The target is an isochorismatase family protein.

Target sequence: MSTRDTVPPAPPEPAPLPADRCGWTADPRRAALLVLNVQNHFLNVLRGTSVPVDALVAAIGGLVATARTAGVPVLYAVTAADADRTGRAAVFGHPSLPRDDGFAGYADIADGLGPRVGDTVLVARRFSAFAGTRLRQRLTELGRDQPVIAGVFTRTQVTLTAADAWMHDLEPFVVADAVADRTDAEHRAALDWIAATCGAVRTVDGIVDALG

Starting minibinder sequence: MSDAFLIIEAPPSEDSDSDDPYAAVILDDDPYIVEPDGDVDISGLTDEERGVIAFARRQLRKVVEYYRAE

Folding the sequences together gives this model.
């Protein structure tokens, strides 16, 4: 690694997106923004990796602000504290938070990203935000069939939520620079799979342009 | 608890800012109204359900701060 140089780093060029198979365009009259598991505990997990967490939070904040200006509903999926990890959960895991993380706000949505009047918060007990929640019903009530997905973690919550959206006859979008996982390899493999299988992979700028 | 969600609601009356936003928390189809300064009867709830109520109250406090600033 040759990062000993003292020259300030230029902003990295975005990695190329996977090939797009669907050609879908996000529409401000059809879209709903889903913010997955952007809770302080999970962000702290990512701070222990090479993920630029402040940039991730800023990217998600930009999507939230764009959604609100465009009249696009915002929904959050969270894992509550005290989730039981027995039985089936012991095999592959389900989303869970420790009962005590050492600070009171560990389960909270990151400050500045949290809900406002009119927003929905779903408590997810599985990786997919659809599984065991009212997300599908809520999207119908809102009249929205284009979930735009941001948050964590790309390989699990993001991927499985996008896959379920497709299985529910929705047009999911995953925002490549507003999702993250613990390693770049996991993140990129998940985006490739999503683009090949179940959804449109876009950038923050692309979604902002489409909704604004 | 198999299904939990909440919606952040504007005050029920429109006018005069005497009321704050609240959270309508649904736990397995049972509704709970969480207000910034109100009590909620949690006596029949599991620890997990009580955690959702506490989470909702924490989010609601932040919403109230934002709502009052506007």
């Amino acid at each position: 690694m040759s990062t000993r140089d003292t020259v300030p780093p230029a902003p990295p060029e975005p990695a190329p997106l996977p090939a797009d198979r669907c050609g879908w365009t996000a529409d401000p009259r059809r879209a709903a923004l889903l913010v997955l598991n952007v809770q302080n505990h999970f962000l702290n997990v990512l701070r222990g990796t090479s993920v630029p967490v402040d940039a991730l939070v800023a990217a998600i904040g930009g999507l939230v602000a764009t959604a609100r200006t465009a009249g696009v509903p915002v929904l959050y999926a969270v894992t509550a504290a005290d989730a039981d990890r027995t039985g089936r959960a012991a095999v592959f895991g389900h989303p869970s938070l420790p009962r005590d993380d050492g600070f009171a706000g560990y389960a909270d949505i990151a400050d500045g990203l949290g809900p406002r009047v009119g927003d929905t918060v779903l408590v997810a007990r599985r990786f997919s935000a659809f599984a065991g929640t009212r997300l599908r019903q809520r999207l119908t009530e809102l009249g929205r069939d284009q979930p735009v997905i941001a948050g964590v973690f790309t390989r699990t919550q993001v991927t499985l939520t996008a896959a379920d959206a497709w299985m529910h006859d929705l047009e999911p979008f995953v925002v490549a620079d507003a999702v993250a996982d613990r390693t770049d390899a996991e993140h990129r493999a998940a985006l490739d799979w999503i683009a090949a299988t179940c959804g449109a992979v876009r950038t923050v700028d692309g979604i902002v342009d489409a909704l604004g | 608890m198999s299904d939990a969600f909440l919606i952040i609601e504007a005050p029920p009356s429109e006018d005069s800012d005497s009321d704050d936003p609240y959270a309508a928390v649904i736990l397995d189809d049972d509704p709970y109204i969480v207000e910034p300064d109100g009590d909620v009867d949690i006596s029949g709830l599991t620890d997990e359900e009580r955690g959702v109520i506490a989470f909702a109250r924490r989010q609601l406090r932040k919403v109230v701060e934002y709502y009052r600033a506007e």

All structures here are computational models, and all binding outcomes are predicted from them rather than measured.

The first step substitutes D47M and E48R in the binder's helix, and the variant is predicted to bind worse than the starting design, which remains the baseline. Position 47 only grazes target D82 with either side chain. Binder E48 forms a salt bridge with target R125, whereas R48 puts a positive charge against that arginine. Repulsion is the likely cause, although the two substitutions are not separated.

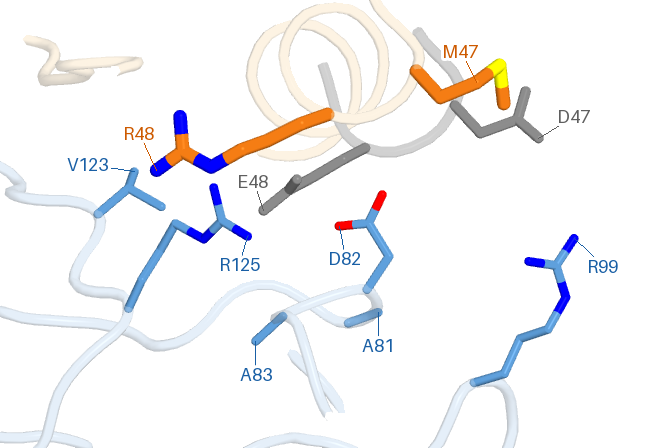
E48R and D47M near target D82, R99 and R125, with old side chains in gray, new ones in orange and target residues in blue. Only one of the repeated predictions is pictured each time, with dashes for its possible hydrogen bonds; some don't hold up in repeat predictions, and the text doesn't count them.

Step 2 combines A10E in a loop with F55V in the helix and greatly underperforms in silico. Binder E10 rests against target V117, which alanine only brushes. F55 covers a hydrophobic patch of target V78, A107, I109 and V121, but valine contacts V123 instead. Binder A4 also loses its backbone hydrogen bond to target V123, and E48 its salt bridge, so the disturbance extends beyond the substituted sites.

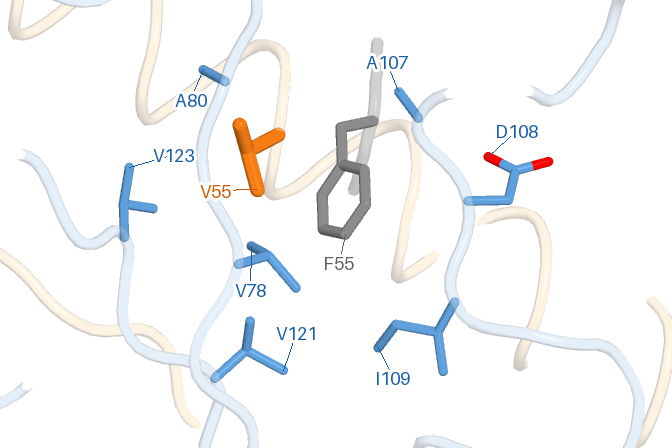
F55V among target V78, A107, I109, V121 and V123.

With I7Q in the strand and D29E in a loop, step 3 is predicted to bind about as well as the baseline and is not adopted. Binder Q7 hydrogen-bonds to target T120, which isoleucine hardly reaches, while E29 lacks the salt bridge that D29 makes with target R134. The gain and loss may offset each other.

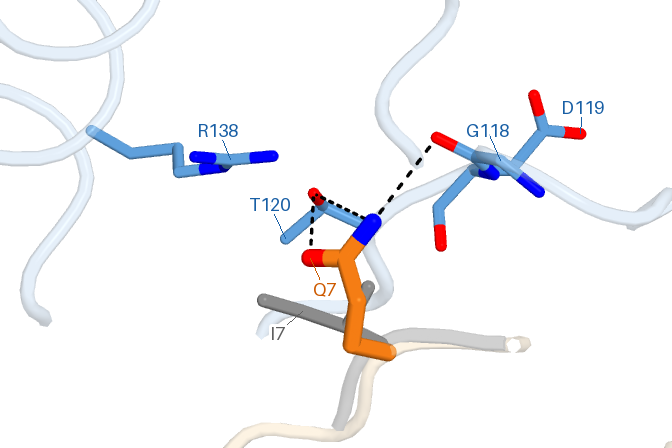
I7Q beside target G118, D119, T120 and R138.

Step 4, Y67L near the end of the helix, leaves predicted binding essentially unchanged, and the baseline stands. The tyrosine lies against target V117, while leucine finds no stable partner, suggesting that this contact contributes little.

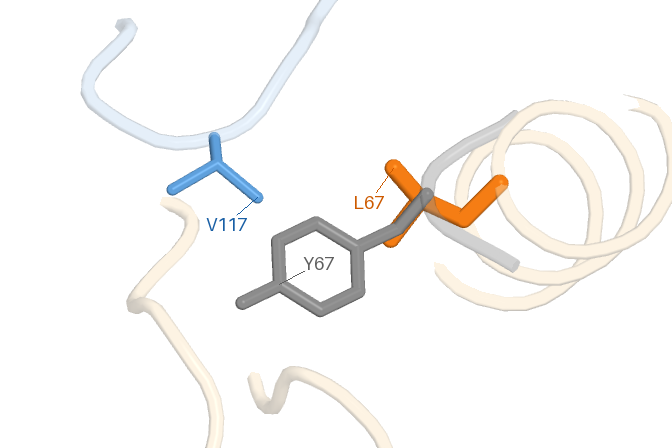
Y67L and target V117.

F55A, in step 5, yields a far poorer predicted binder. A methyl group replaces the side chain that spans target V78, A107, I109 and V121, and the binder can no longer be placed reliably on the target. The phenyl ring probably anchors the helix by burying this nonpolar surface.

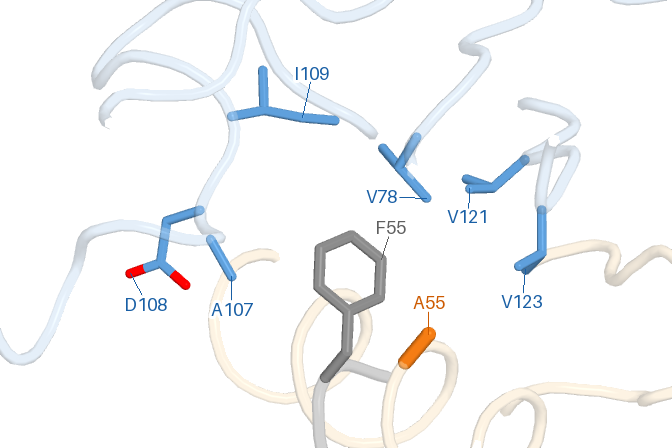
F55A with target V78, A107, I109 and V121.

Step 6 makes F55V alone, and it too is predicted to bind far worse. Valine again trades the hydrophobic patch for target V123, and binder A4 again loses its backbone hydrogen bond to that residue. F55V is thus sufficient for a loss like that in step 2, presumably because a short, branched side chain cannot reach where the ring does.

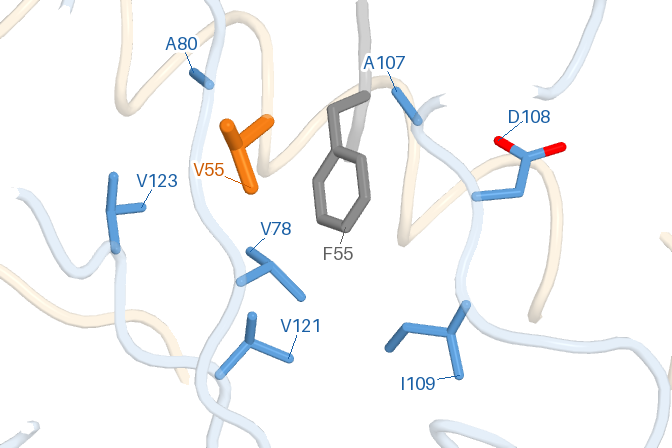
F55V near target V78, A107, V121 and V123.

The helix substitutions D47L and F55L of step 7 underperform in silico by a wide margin. Binder L47 only skims target D82 and R99. L55 keeps contact with target V78 but loses A107, I109 and V121. D47L may contribute, but the pattern suggests that hydrophobicity at position 55 is insufficient without the ring's size and flat shape.

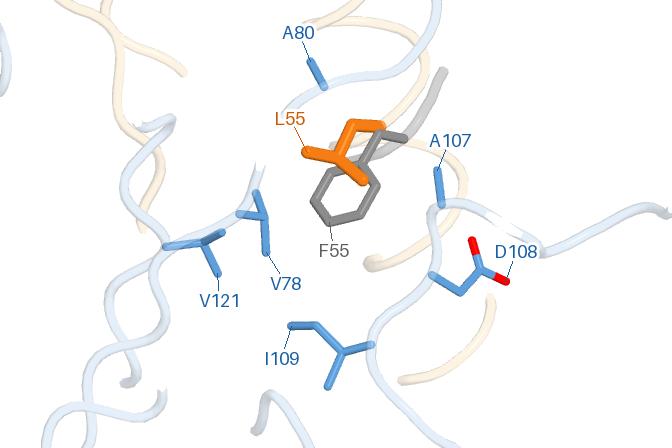
F55L facing target V78, A107, I109 and V121.

Step 8 pairs I7V in the strand with P21F in a loop and gives a poorer predicted binder. Binder V7 touches target G118, and F21 meets target V117 as proline does. Binder I8 loses its backbone hydrogen bond to target D119, and Q59 its packing against target D108. Either substitution could be unsettling the strand pairing.

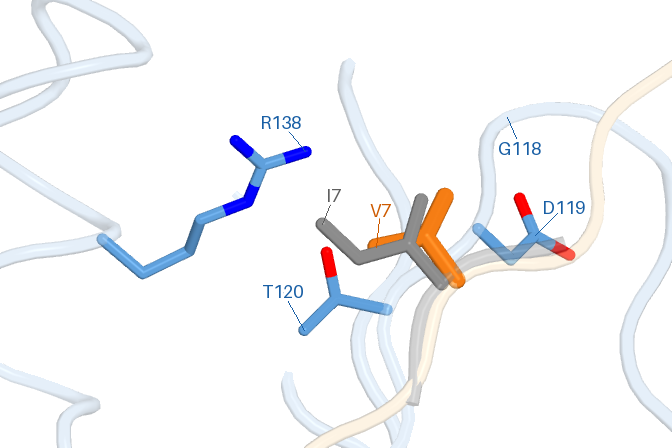
I7V alongside target G118, D119, T120 and R138.

In step 9, the strand substitution A4W is predicted to bind much worse. Alanine both touches target V123 and shares a backbone hydrogen bond with it. Tryptophan keeps the contact and extends to target R125, but the hydrogen bond disappears. The bulky indole apparently fits only at the expense of backbone pairing.

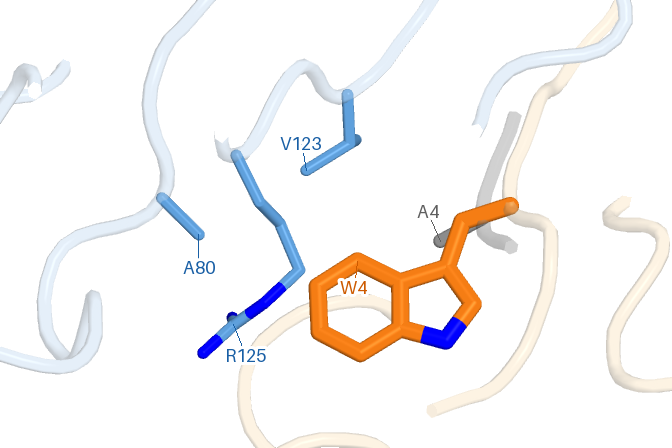
A4W near target A80, V123 and R125.

Step 10 introduces V63A in the helix, which outperforms the baseline in silico and is carried forward. Valine sits against target P115 and R116, while alanine scarcely reaches them. Binder Y66 gains contact with target G114, and binder V52 and F55 lose contact with target V123 and I109, respectively. The contacts do not readily explain the gain, though a smaller side chain may let the helix settle more comfortably against this target loop.

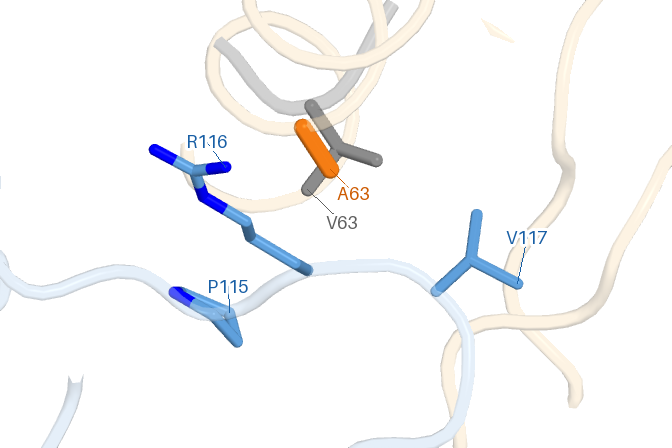
V63A opposite target P115, R116 and V117.

Adding M1Q at the N-terminus and D47E in the helix, step 11 produces a far poorer predicted binder than the new baseline. Beforehand, binder M1 only brushes target R125 and D47 has no consistent partner. The variant has no dependable bound arrangement, and these marginal contacts do not explain why.

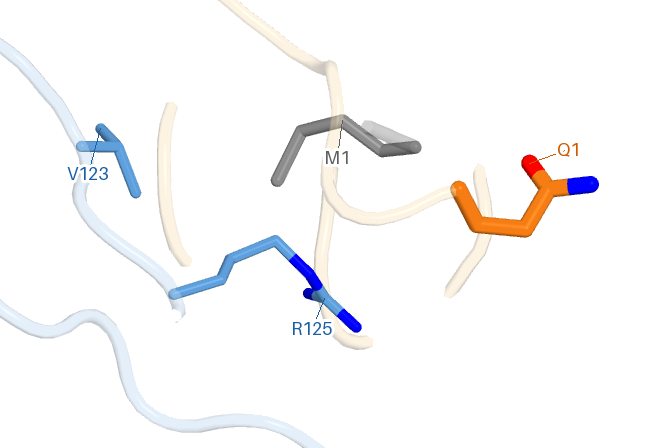
M1Q overlaid on the baseline's pose, with target V123 and R125.

Step 12, I8N in the strand, is predicted to bind far worse. Isoleucine nestles against target P115, R116 and V117 while its backbone hydrogen-bonds to target G118 and D119. With asparagine, the binder's placement becomes uncertain. A polar amide is probably a poor replacement for the nonpolar packing that secures this end of the strand.

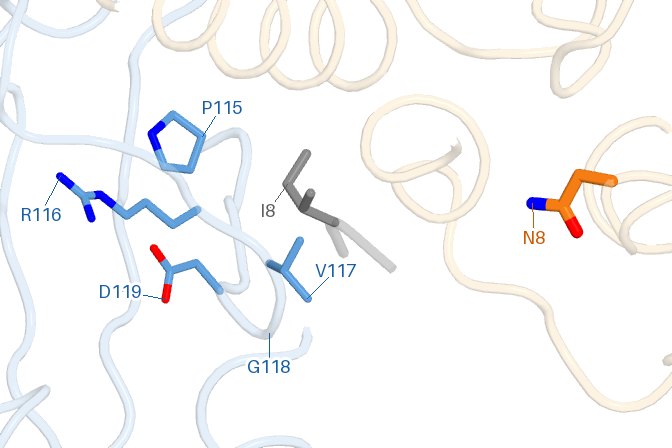
I8N superimposed on the baseline's pose, with target P115 through D119.

Together, I7N in the strand and Q59I in the helix severely underperform in silico at step 13. In the baseline, binder I7 leans on target R138, and Q59 hydrogen-bonds to target D108 while contacting P115. The variant gives no trustworthy pose. An isoleucine side chain cannot make that hydrogen bond, and asparagine is generally less suited to strands, so either change could be responsible.

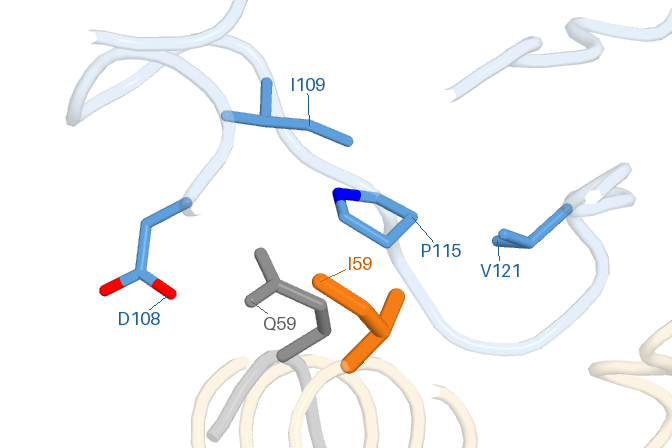
Q59I among target D108, I109, P115 and V121.

Step 14 makes D47E and A63M in the helix, and the result is a much poorer predicted binder. Binder E47 gains a salt bridge to target R99, and M63 presses against target R116. However, binder Y66 loses a hydrogen bond to the backbone of target G112, and P21 and R58 lose packing against target V117 and D108. Crowding at position 63 would agree with step 10, but D47E, also present in step 11, cannot be ruled out.

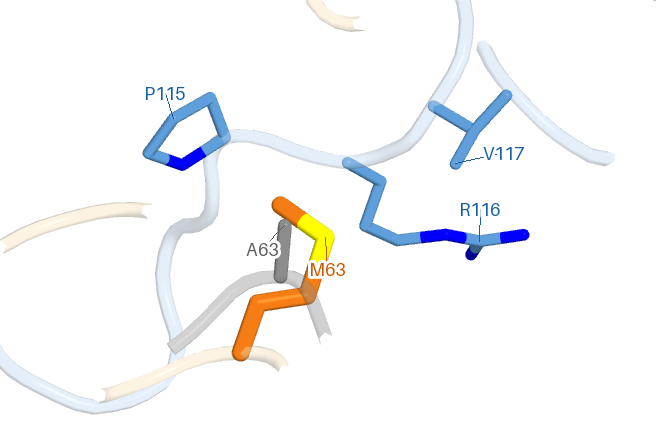
A63M beside target P115, R116 and V117.

The aromatic helix substitutions F55Y and Y66F, in step 15, are predicted to bind far worse. Binder Y55 retains target V78 and A107 and hydrogen-bonds to the A107 backbone, but leaves V121. F66 stays against target R116, losing the G114 contact and the hydrogen bond to G112. The cost could come from adding a hydroxyl to a nonpolar site, removing a bonded one, or both.

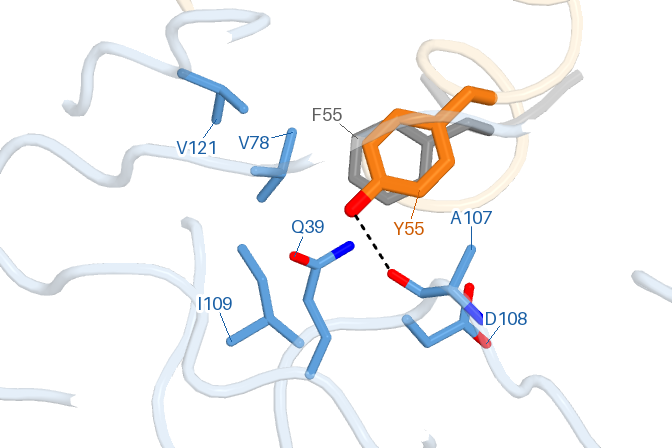
F55Y with target Q39, V78, A107 and V121.

Step 16 places A4Y and L6F in the strand, giving a better predicted binder that becomes the baseline. Like their predecessors, binder Y4 and F6 contact target V123 and V121, respectively, and keep their backbone hydrogen bonds to them. Binder M1 gains packing against target R125 and R126, and D3 against T133, while binder F55 and R58 lose packing against target V121 and D108. The rings may cover the target's valines more fully without the break in pairing seen with A4W, but neither substitution can be credited alone.

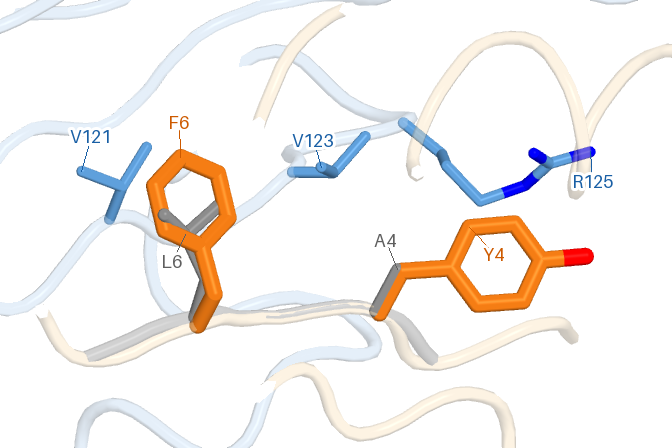
L6F and A4Y along target V121, V123 and R125.

The best design overall carries A4Y, L6F and V63A and is predicted to bind far better than the starting design, with a confidently modeled interface.

Final sequence: MSDYFFIIEAPPSEDSDSDDPYAAVILDDDPYIVEPDGDVDISGLTDEERGVIAFARRQLRKAVEYYRAE

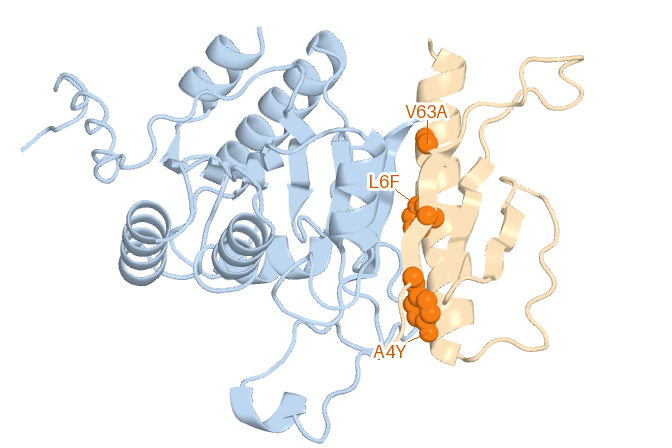
The whole final complex, with the target in pale blue, the binder in pale orange and the A4Y, L6F and V63A side chains as orange spheres.

Against this target, the predictions favor a binder strand whose backbone pairs with target V123, V121, G118 and D119 through positions 4, 6 and 8. Tyrosine at 4 and phenylalanine at 6 are favored as a pair, and nonpolar isoleucine at 8. In the binder's helix, they favor phenylalanine at 55 against target V78 and A107, and a small residue at 63 opposite P115 and R116. Polar contacts surround this core in the best model, although none is tested in isolation: acidic binder residues 3, 29 and 48 face target R134 and R125, while binder R58, Q59 and K62 engage target D108.

The predictions disfavor small aliphatic residues at binder position 55, tryptophan at 4 and asparagine at 8. Paired substitutions also cast doubt on leucine or tyrosine at 55, arginine at 48, isoleucine at 59, methionine at 63 and phenylalanine at 66. Overall, they favor preserving the strand pairing and the phenyl anchor over adding contacts at the edges.